Changing the interface of a nanobody against a bacterial anti-sigma factor antagonist

Target sequence: MEIDFRTEGATLVAIVRGRMDTVNTPAFEKAVTGAIEPETTVLAFDLSGLNYICSAGLRVFLSTGKTLKSRGGQLLLAESGGPVRKVFQISGFFTLFKHFDTLDAALAQA

Starting nanobody: QVQLQESGGGLVQPGGSLRLSCAASGTIDPDSRLGWYRQAPGKERELVASILVGNYRLYAESVEGRFTISRDNVKNTLYLQMNSLKPEDTAMYYCRDYESDSWGQGTQVTVSS

A model of the two together, with the target as the first chain:
Amino acid sequence: MEIDFRTEGATLVAIVRGRMDTVNTPAFEKAVTGAIEPETTVLAFDLSGLNYICSAGLRVFLSTGKTLKSRGGQLLLAESGGPVRKVFQISGFFTLFKHFDTLDAALAQA
Amino acid sequence: QVQLQESGGGLVQPGGSLRLSCAASGTIDPDSRLGWYRQAPGKERELVASILVGNYRLYAESVEGRFTISRDNVKNTLYLQMNSLKPEDTAMYYCRDYESDSWGQGTQVTVSS
Repeated sequence: MEIDFRTEGATLVAIVRGRMDTVNTPAFEKAVTGAIEPETTVLAFDLSGLNYICSAGLRVFLSTGKTLKSRGGQLLLAESGGPVRKVFQISGFFTLFKHFDTLDAALAQA
Repeated sequence: QVQLQESGGGLVQPGGSLRLSCAASGTIDPDSRLGWYRQAPGKERELVASILVGNYRLYAESVEGRFTISRDNVKNTLYLQMNSLKPEDTAMYYCRDYESDSWGQGTQVTVSS
């Protein structure tokens, strides 16, 4: 799994590619946690390159979203597709997190 | 505990390239977060690029696609390759080891015609 992080002001963007599995999820959680600065209030995920997500990966999104909400911020999802989009739909993620068809639409909402 | 020394700064024309180096005098955890910051005159210090846990990379939006951060764990050295330099990249550049909260003394980058 590859992730590119970008930051501007209070907005953090994570561009994810590949498969999020039980092997790489611990490193993903640590990287996301470490990339969030005290001033970060928006975390937007570009999921266009994400082909698979395990249950541990879903829990990282949930815990990270809770952290941002506790500071008045939000976690945004963009460009999920295929099997991952179906997992998000079945898991109720779209009731918890706003989802956008494009990363640009997500960032304009912030 | 860890001492950091930046080098590789200088005067360069717009569109040019520089490679910054940050040498560490102590042992750095291969999984520690390392970063480059910069401070322009009259501005606050800002994050430029970072290597995160798991060797993931973070870039400020303003340098994305132009700068590349890398590390050499054998040499205990952090690098910043800076391409397509612009006048707004003019700043003092600092490296940081997050684990020890250590900073270097900085190296000046000046982009001017």

The site on the anti-sigma factor antagonist comprised a strand, running from E2 to E8, and a neighboring helix bearing A27, K30, A31, G34 and A35, with E37 in the loop beyond. The nanobody's CDR2 paired with the strand and laid side chains against both elements, while CDR1 reached toward E37. Residues are numbered sequentially along each chain, not by an antibody scheme.

None of these nanobodies was made or assayed, and all structures and binding effects are predictions. Each mutant was built from, and compared with, the best design so far, called the template.

1. The first mutant combined R to T at position 33 in CDR1 with V to Y at 53 and L to W at 58 in CDR2. R33 had formed a salt bridge with target E37 and a hydrogen bond to the backbone of G34. V53 had touched target K30, and L58 had rested on target F5, T7 and A35. Predicted affinity was much lower, and no reliable binding arrangement emerged. The lost charge or crowding by either new ring could have been responsible.

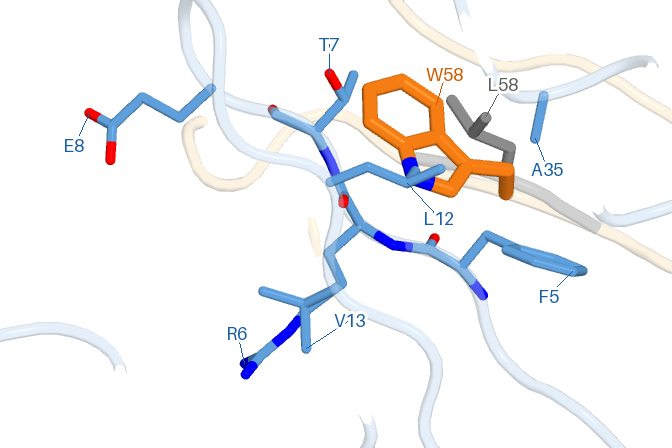
L to W at position 58, overlaid on the template's pose near target F5, T7 and A35, with the old side chain gray, the new one orange and target residues blue. Only one of the repeated predictions is pictured each time, with dashes for its possible hydrogen bonds; the discussion ignores those that don't recur across predictions.

2. V to A at position 53 shortened the side chain lying against target K30. The mutant was predicted to bind much better and became the template. A53 still touched K30, so the contacts alone did not explain the gain. Possibly the branched valine had been too bulky for the loop to settle against the helix.

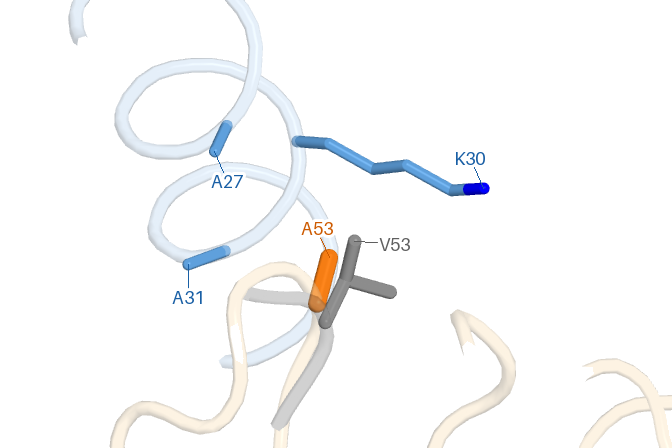
V to A at position 53, beside target A27, K30 and A31.

3. Three CDR2 changes came together: L to E at position 52, G to K at 54 and Y to W at 59. L52 had lain on target F5, A31 and A35, G54 had grazed A27, and the backbone of Y59 had paired with F5 and T7. The set was predicted to be highly deleterious, and the complex could not be modelled with confidence. Burying a carboxylate on a nonpolar patch is costly, which made position 52 a plausible but unproven cause.

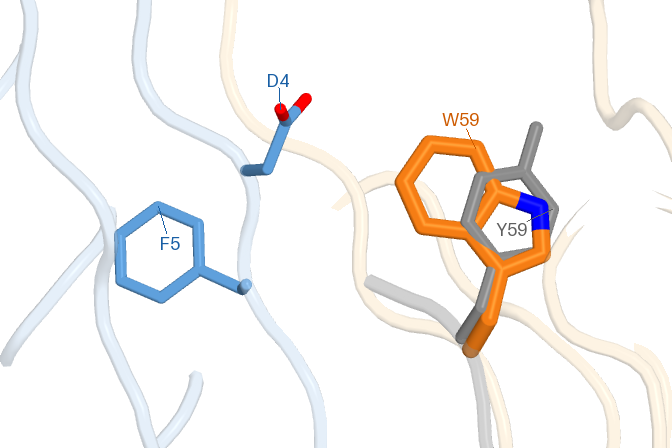
Y to W at position 59, overlaid on the template's pose beside target D4 and F5.

4. This mutant carried L to V at position 52, A to P at 53 and G to E at 54. These consecutive residues had faced the target's helix, with L52 also reaching target F5. Predicted binding was far weaker, with no dependable pose. Valine may have fallen short of the nonpolar patch, or gaining a proline and losing a glycine may have distorted the loop.

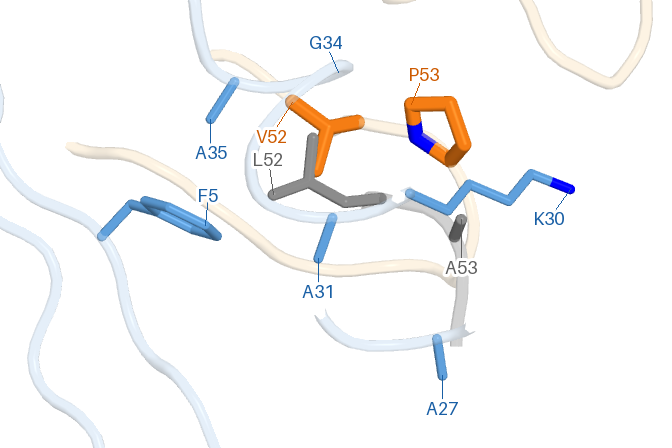
L to V at position 52 and A to P at 53, near target F5, K30, A31 and A35.

5. Y to G at position 56 removed a CDR2 ring that had covered target I3, F5, A27 and A31. The change was predicted to be very harmful. Glycine only brushed the site, and the interface shifted: A53 left target K30, and L58 left target T7 and A35. New backbone hydrogen bonds to target I3 and A31 and a salt bridge from R57 to target E2 did not compensate. The ring had apparently both buried nonpolar surface and held the loop in place.

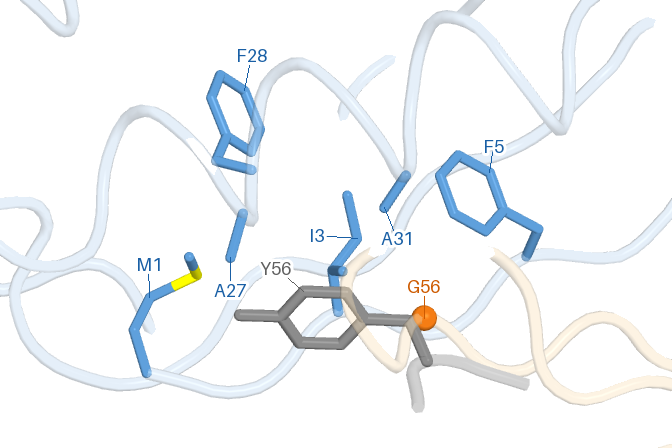
Y to G at position 56, among target I3, F5, A27 and A31.

6. Y to W at position 56 was paired with Y to Q at 98 in CDR3. Y56 had bridged the target's strand and helix, whereas Y98 had only skimmed target E37. Predicted affinity was higher, and both changes entered the template. W56 kept the tyrosine's contacts, reached target M1 and F28, and hydrogen-bonded to the backbone of M1. Q98 bonded to the backbone of target G34, while D31 gained packing against target K30 and L58 against R6. The larger indole probably filled the space better, although its contribution was not separated from that of Q98.

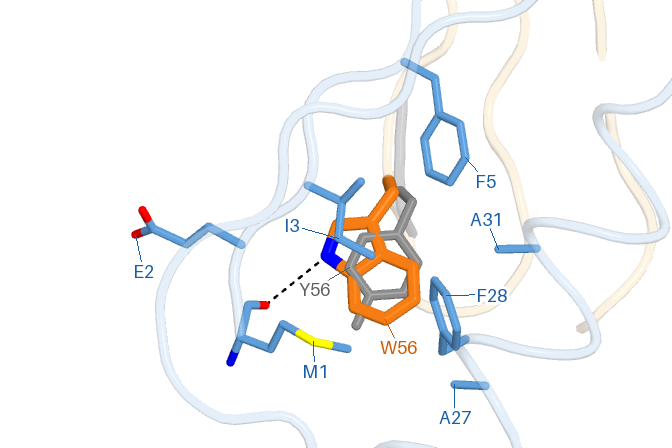
Y to W at position 56, among target M1, I3, F5, A27, F28 and A31.

7. The next changes were R to Y at position 33 and W to F at 56. R33 had engaged target E37 and the backbone of G34 and A35, and W56 had stretched from target M1 to A31. The mutant was predicted to bind much worse and had no convincing pose. Tyrosine could not supply a positive charge, and phenylalanine lacked the indole's size and hydrogen-bond donor, so either loss may have mattered.

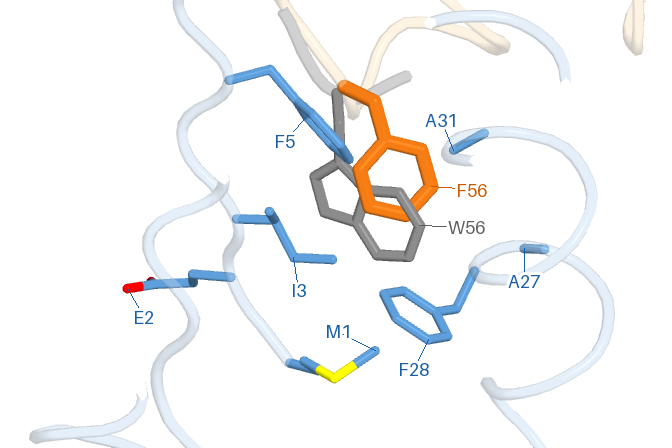
W to F at position 56, overlaid on the template's pose near target M1, F5 and F28.

8. Y to L at position 59 altered a residue whose backbone paired with target F5 and T7. This was predicted to be about neutral, and the template was retained. L59 made the same hydrogen bonds. Since strand pairing uses main-chain atoms, the aromatic ring was probably dispensable.

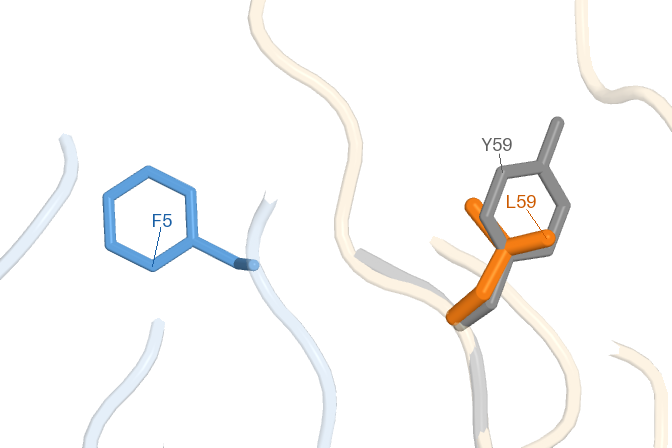
Y to L at position 59, beside target F5.

9. L to A at position 58 trimmed a side chain that had contacted target F5, R6, T7 and A35. Predicted affinity was sharply lower, and the nanobody could no longer be placed reliably. As a lone change, this pointed to the leucine as an anchor, likely filling a space between strand and helix that a methyl group could not.

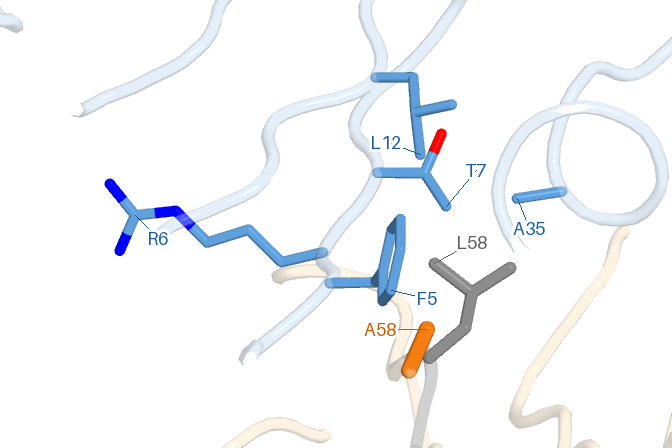
L to A at position 58, overlaid on the template's pose near target F5, T7 and A35.

10. G to S at position 54 accompanied W to D at 56. G54 had made only glancing contact with target A27, while W56 had covered target I3, F5, F28 and their neighbors. The pair was predicted to be strongly deleterious and yielded no credible complex. A small, charged aspartate seemed ill suited to that hydrophobic surface, and the effect of serine could not be judged separately.

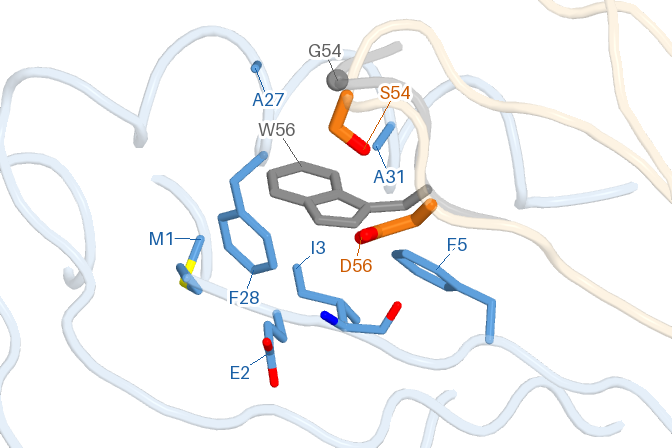
W to D at position 56 and G to S at 54, overlaid on the template's pose near target I3, F5 and A27.

11. This mutant had D to F at position 31 in CDR1, A to L at 53 and Y to F at 59. D31 had formed a salt bridge with target K30, A53 had touched target K30 and A31, and Y59 had paired with the strand. Predicted binding was much weaker, and the pose was uncertain. Because position 59 had tolerated leucine, the lost salt bridge and the added bulk at 53 were the likelier causes.

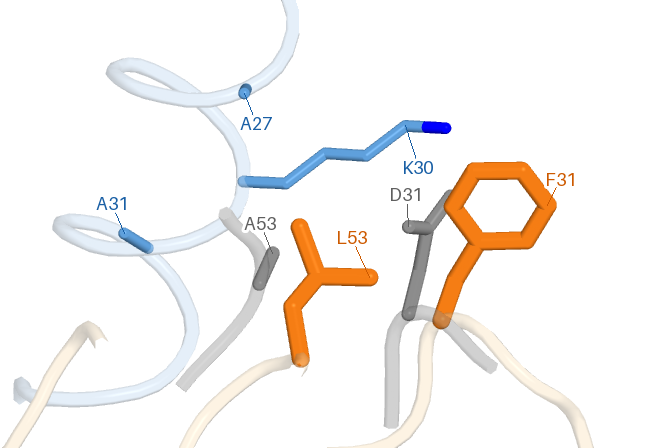
D to F at position 31 and A to L at 53, overlaid on the template's pose near target A27, K30 and A31.

12. A to P at position 53 was combined with W to Y at 56, restoring the original ring. A53 had met target K30 and A31, and W56 had extended to target M1 and F28. The mutant was predicted to bind far worse. P53 kept K30 but lost A31, Y56 no longer reached M1 or F28, and Q98 lost its bond to target G34. Reduced coverage probably contributed, and proline may also have strained the loop.

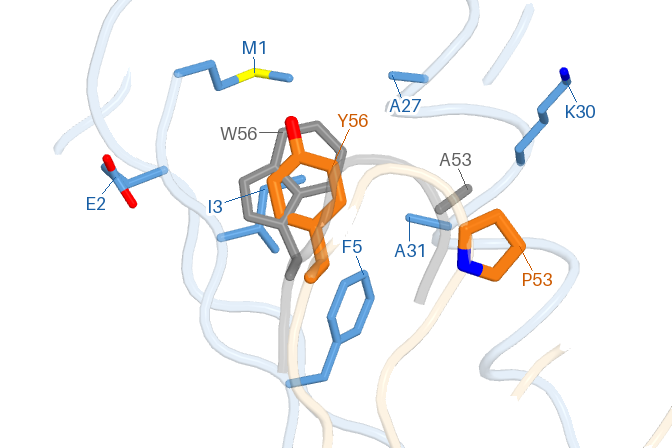
W to Y at position 56 and A to P at 53, near target M1, F5, K30 and A31.

13. L to R at position 58 replaced the leucine seated against target F5, R6, T7 and A35. The change was predicted to be severely harmful, leaving no trustworthy pose. Arginine has ample length but ends in a charge that is hard to bury. Together with the alanine mutant, it suggested that this position needed both bulk and nonpolar character.

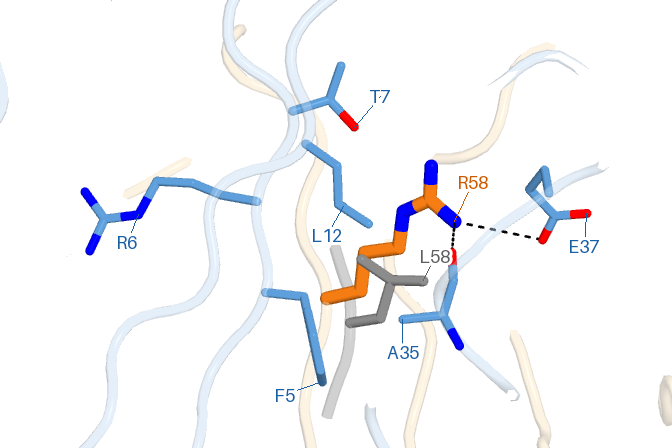
L to R at position 58, near target F5, R6, T7 and A35.

14. The changes were G to W at position 54, W to V at 56 and L to W at 58. G54 had sat at the margin near target A27, while W56 and L58 had both leaned on target F5. Predicted affinity was far lower, with no well-defined complex. Valine probably underfilled the indole's place, and the new tryptophans may not have fitted theirs.

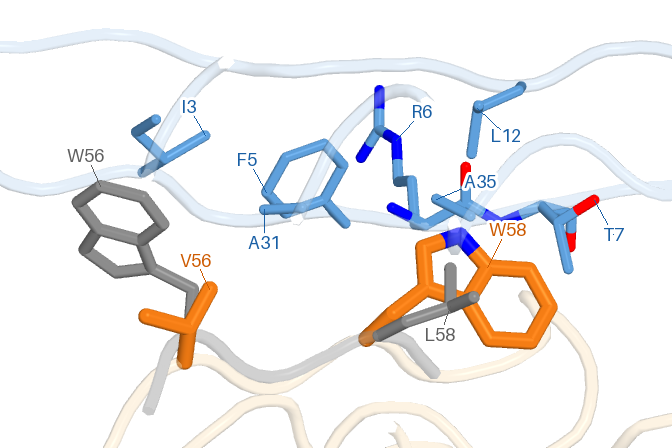
W to V at position 56 and L to W at 58, overlaid on the template's pose near target I3, F5 and A35.

15. L to M at position 52 came with Q to T at 98. L52 had contacted target F5, A31 and A35, and Q98 had bonded to the backbone of target G34. Although chemically modest, the pair was predicted to be very deleterious, and no pose was well supported. Flexible methionine may have fitted less snugly than leucine, or threonine may have been too short to reach G34.

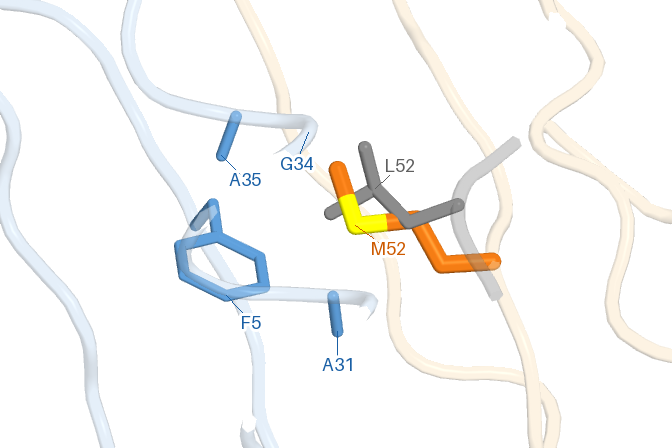
L to M at position 52, beside target F5, A31, G34 and A35.

16. This mutant joined A to I at position 53, R to Y at 57 and Y to P at 59. A53 had abutted the target's helix, and the backbones of R57 and Y59 had paired with its strand. Predicted binding was greatly weakened, and the placement was unreliable. Proline has no amide hydrogen and likely disrupted the pairing, while isoleucine returned branching to a position where alanine had been preferred to valine.

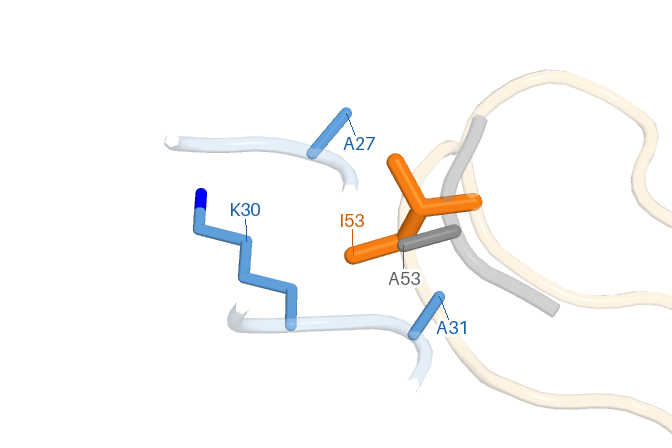
A to I at position 53, overlaid on the template's pose near target A27, K30 and A31.

17. R to K at position 33 was made with L to F at 52 and R to M at 57. R33 had bridged to target E37, L52 had lain on target F5, A31 and A35, and R57 had made backbone contact with F5. The mutant was predicted to bind much worse and gave no confident structure for the complex. Lysine kept the charge and methionine could still pair through its backbone, so crowding by phenylalanine was the most plausible explanation.

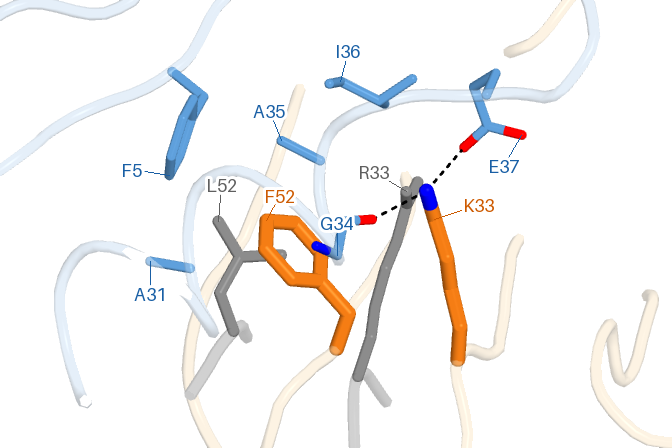
L to F at position 52 and R to K at 33, near target F5, A31, A35 and E37.

18. R to K at position 33 was combined with R to V at 57 and Y to T at 59. R33 had bound target G34, A35 and E37, and the other two residues had paired with the strand. Predicted affinity was higher, and this mutant became the template. K33 kept the E37 salt bridge and the G34 hydrogen bond and packed against G34, although its bond to A35 and that of Q98 to G34 were gone. Framework Y37 gained packing with target E37, L52 with G34, and E61 with R6. V57 and T59 preserved the backbone pairing, and their β-branched side chains may have stabilized the strand, but no single change could be credited.

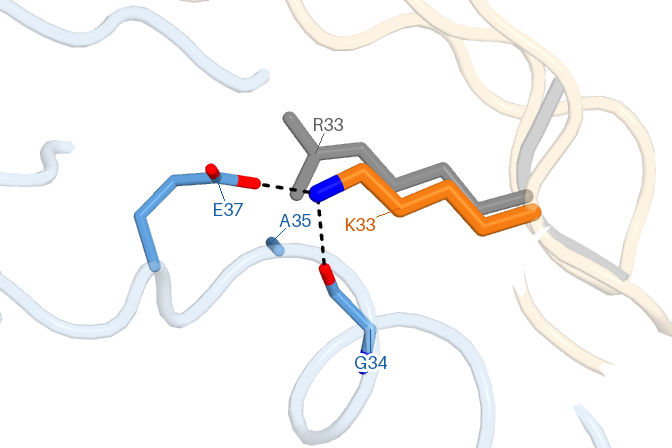
R to K at position 33, beside target G34, A35 and E37.

The best design overall was mutant 18, which carried K33, A53, W56, V57, T59 and Q98. It was predicted to bind far better than the starting nanobody, with a confidently modelled interface.

Final nanobody: QVQLQESGGGLVQPGGSLRLSCAASGTIDPDSKLGWYRQAPGKERELVASILAGNWVLTAESVEGRFTISRDNVKNTLYLQMNSLKPEDTAMYYCRDQESDSWGQGTQVTVSS

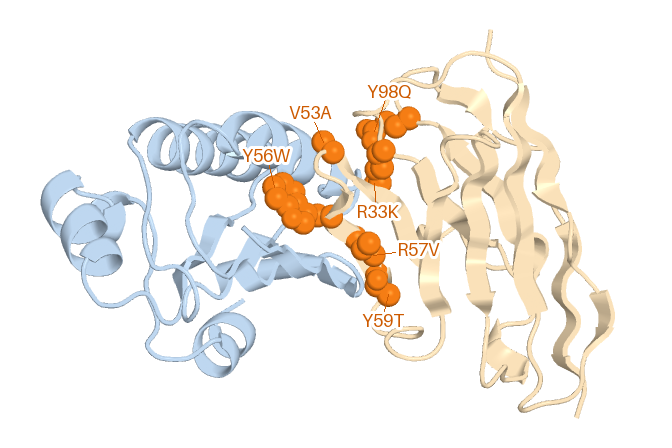
The final complex, with the target pale blue, the nanobody pale orange and side chains that differ from the start as orange spheres.

The predictions favored a binder that paired with the target's strand and covered the nonpolar surface around target F5. Binder position 56 did best with a large aromatic, tryptophan, and position 58 with leucine. Leucine at 52, alanine at 53 and glycine at 54 completed the fit, although 52 and 54 were only ever varied alongside other changes. Positions 57 and 59 contributed through their backbones and accepted strand-forming valine and threonine.

Around this core, the favored design matched the target's charges, with K33 against target E37, D31 against target K30 and framework E64 against target R6. The predictions argued most directly against removing the ring at 56, shrinking or charging 58, and adding bulk at 53. Less directly, they disfavored acidic residues on the nonpolar patch and proline in CDR2.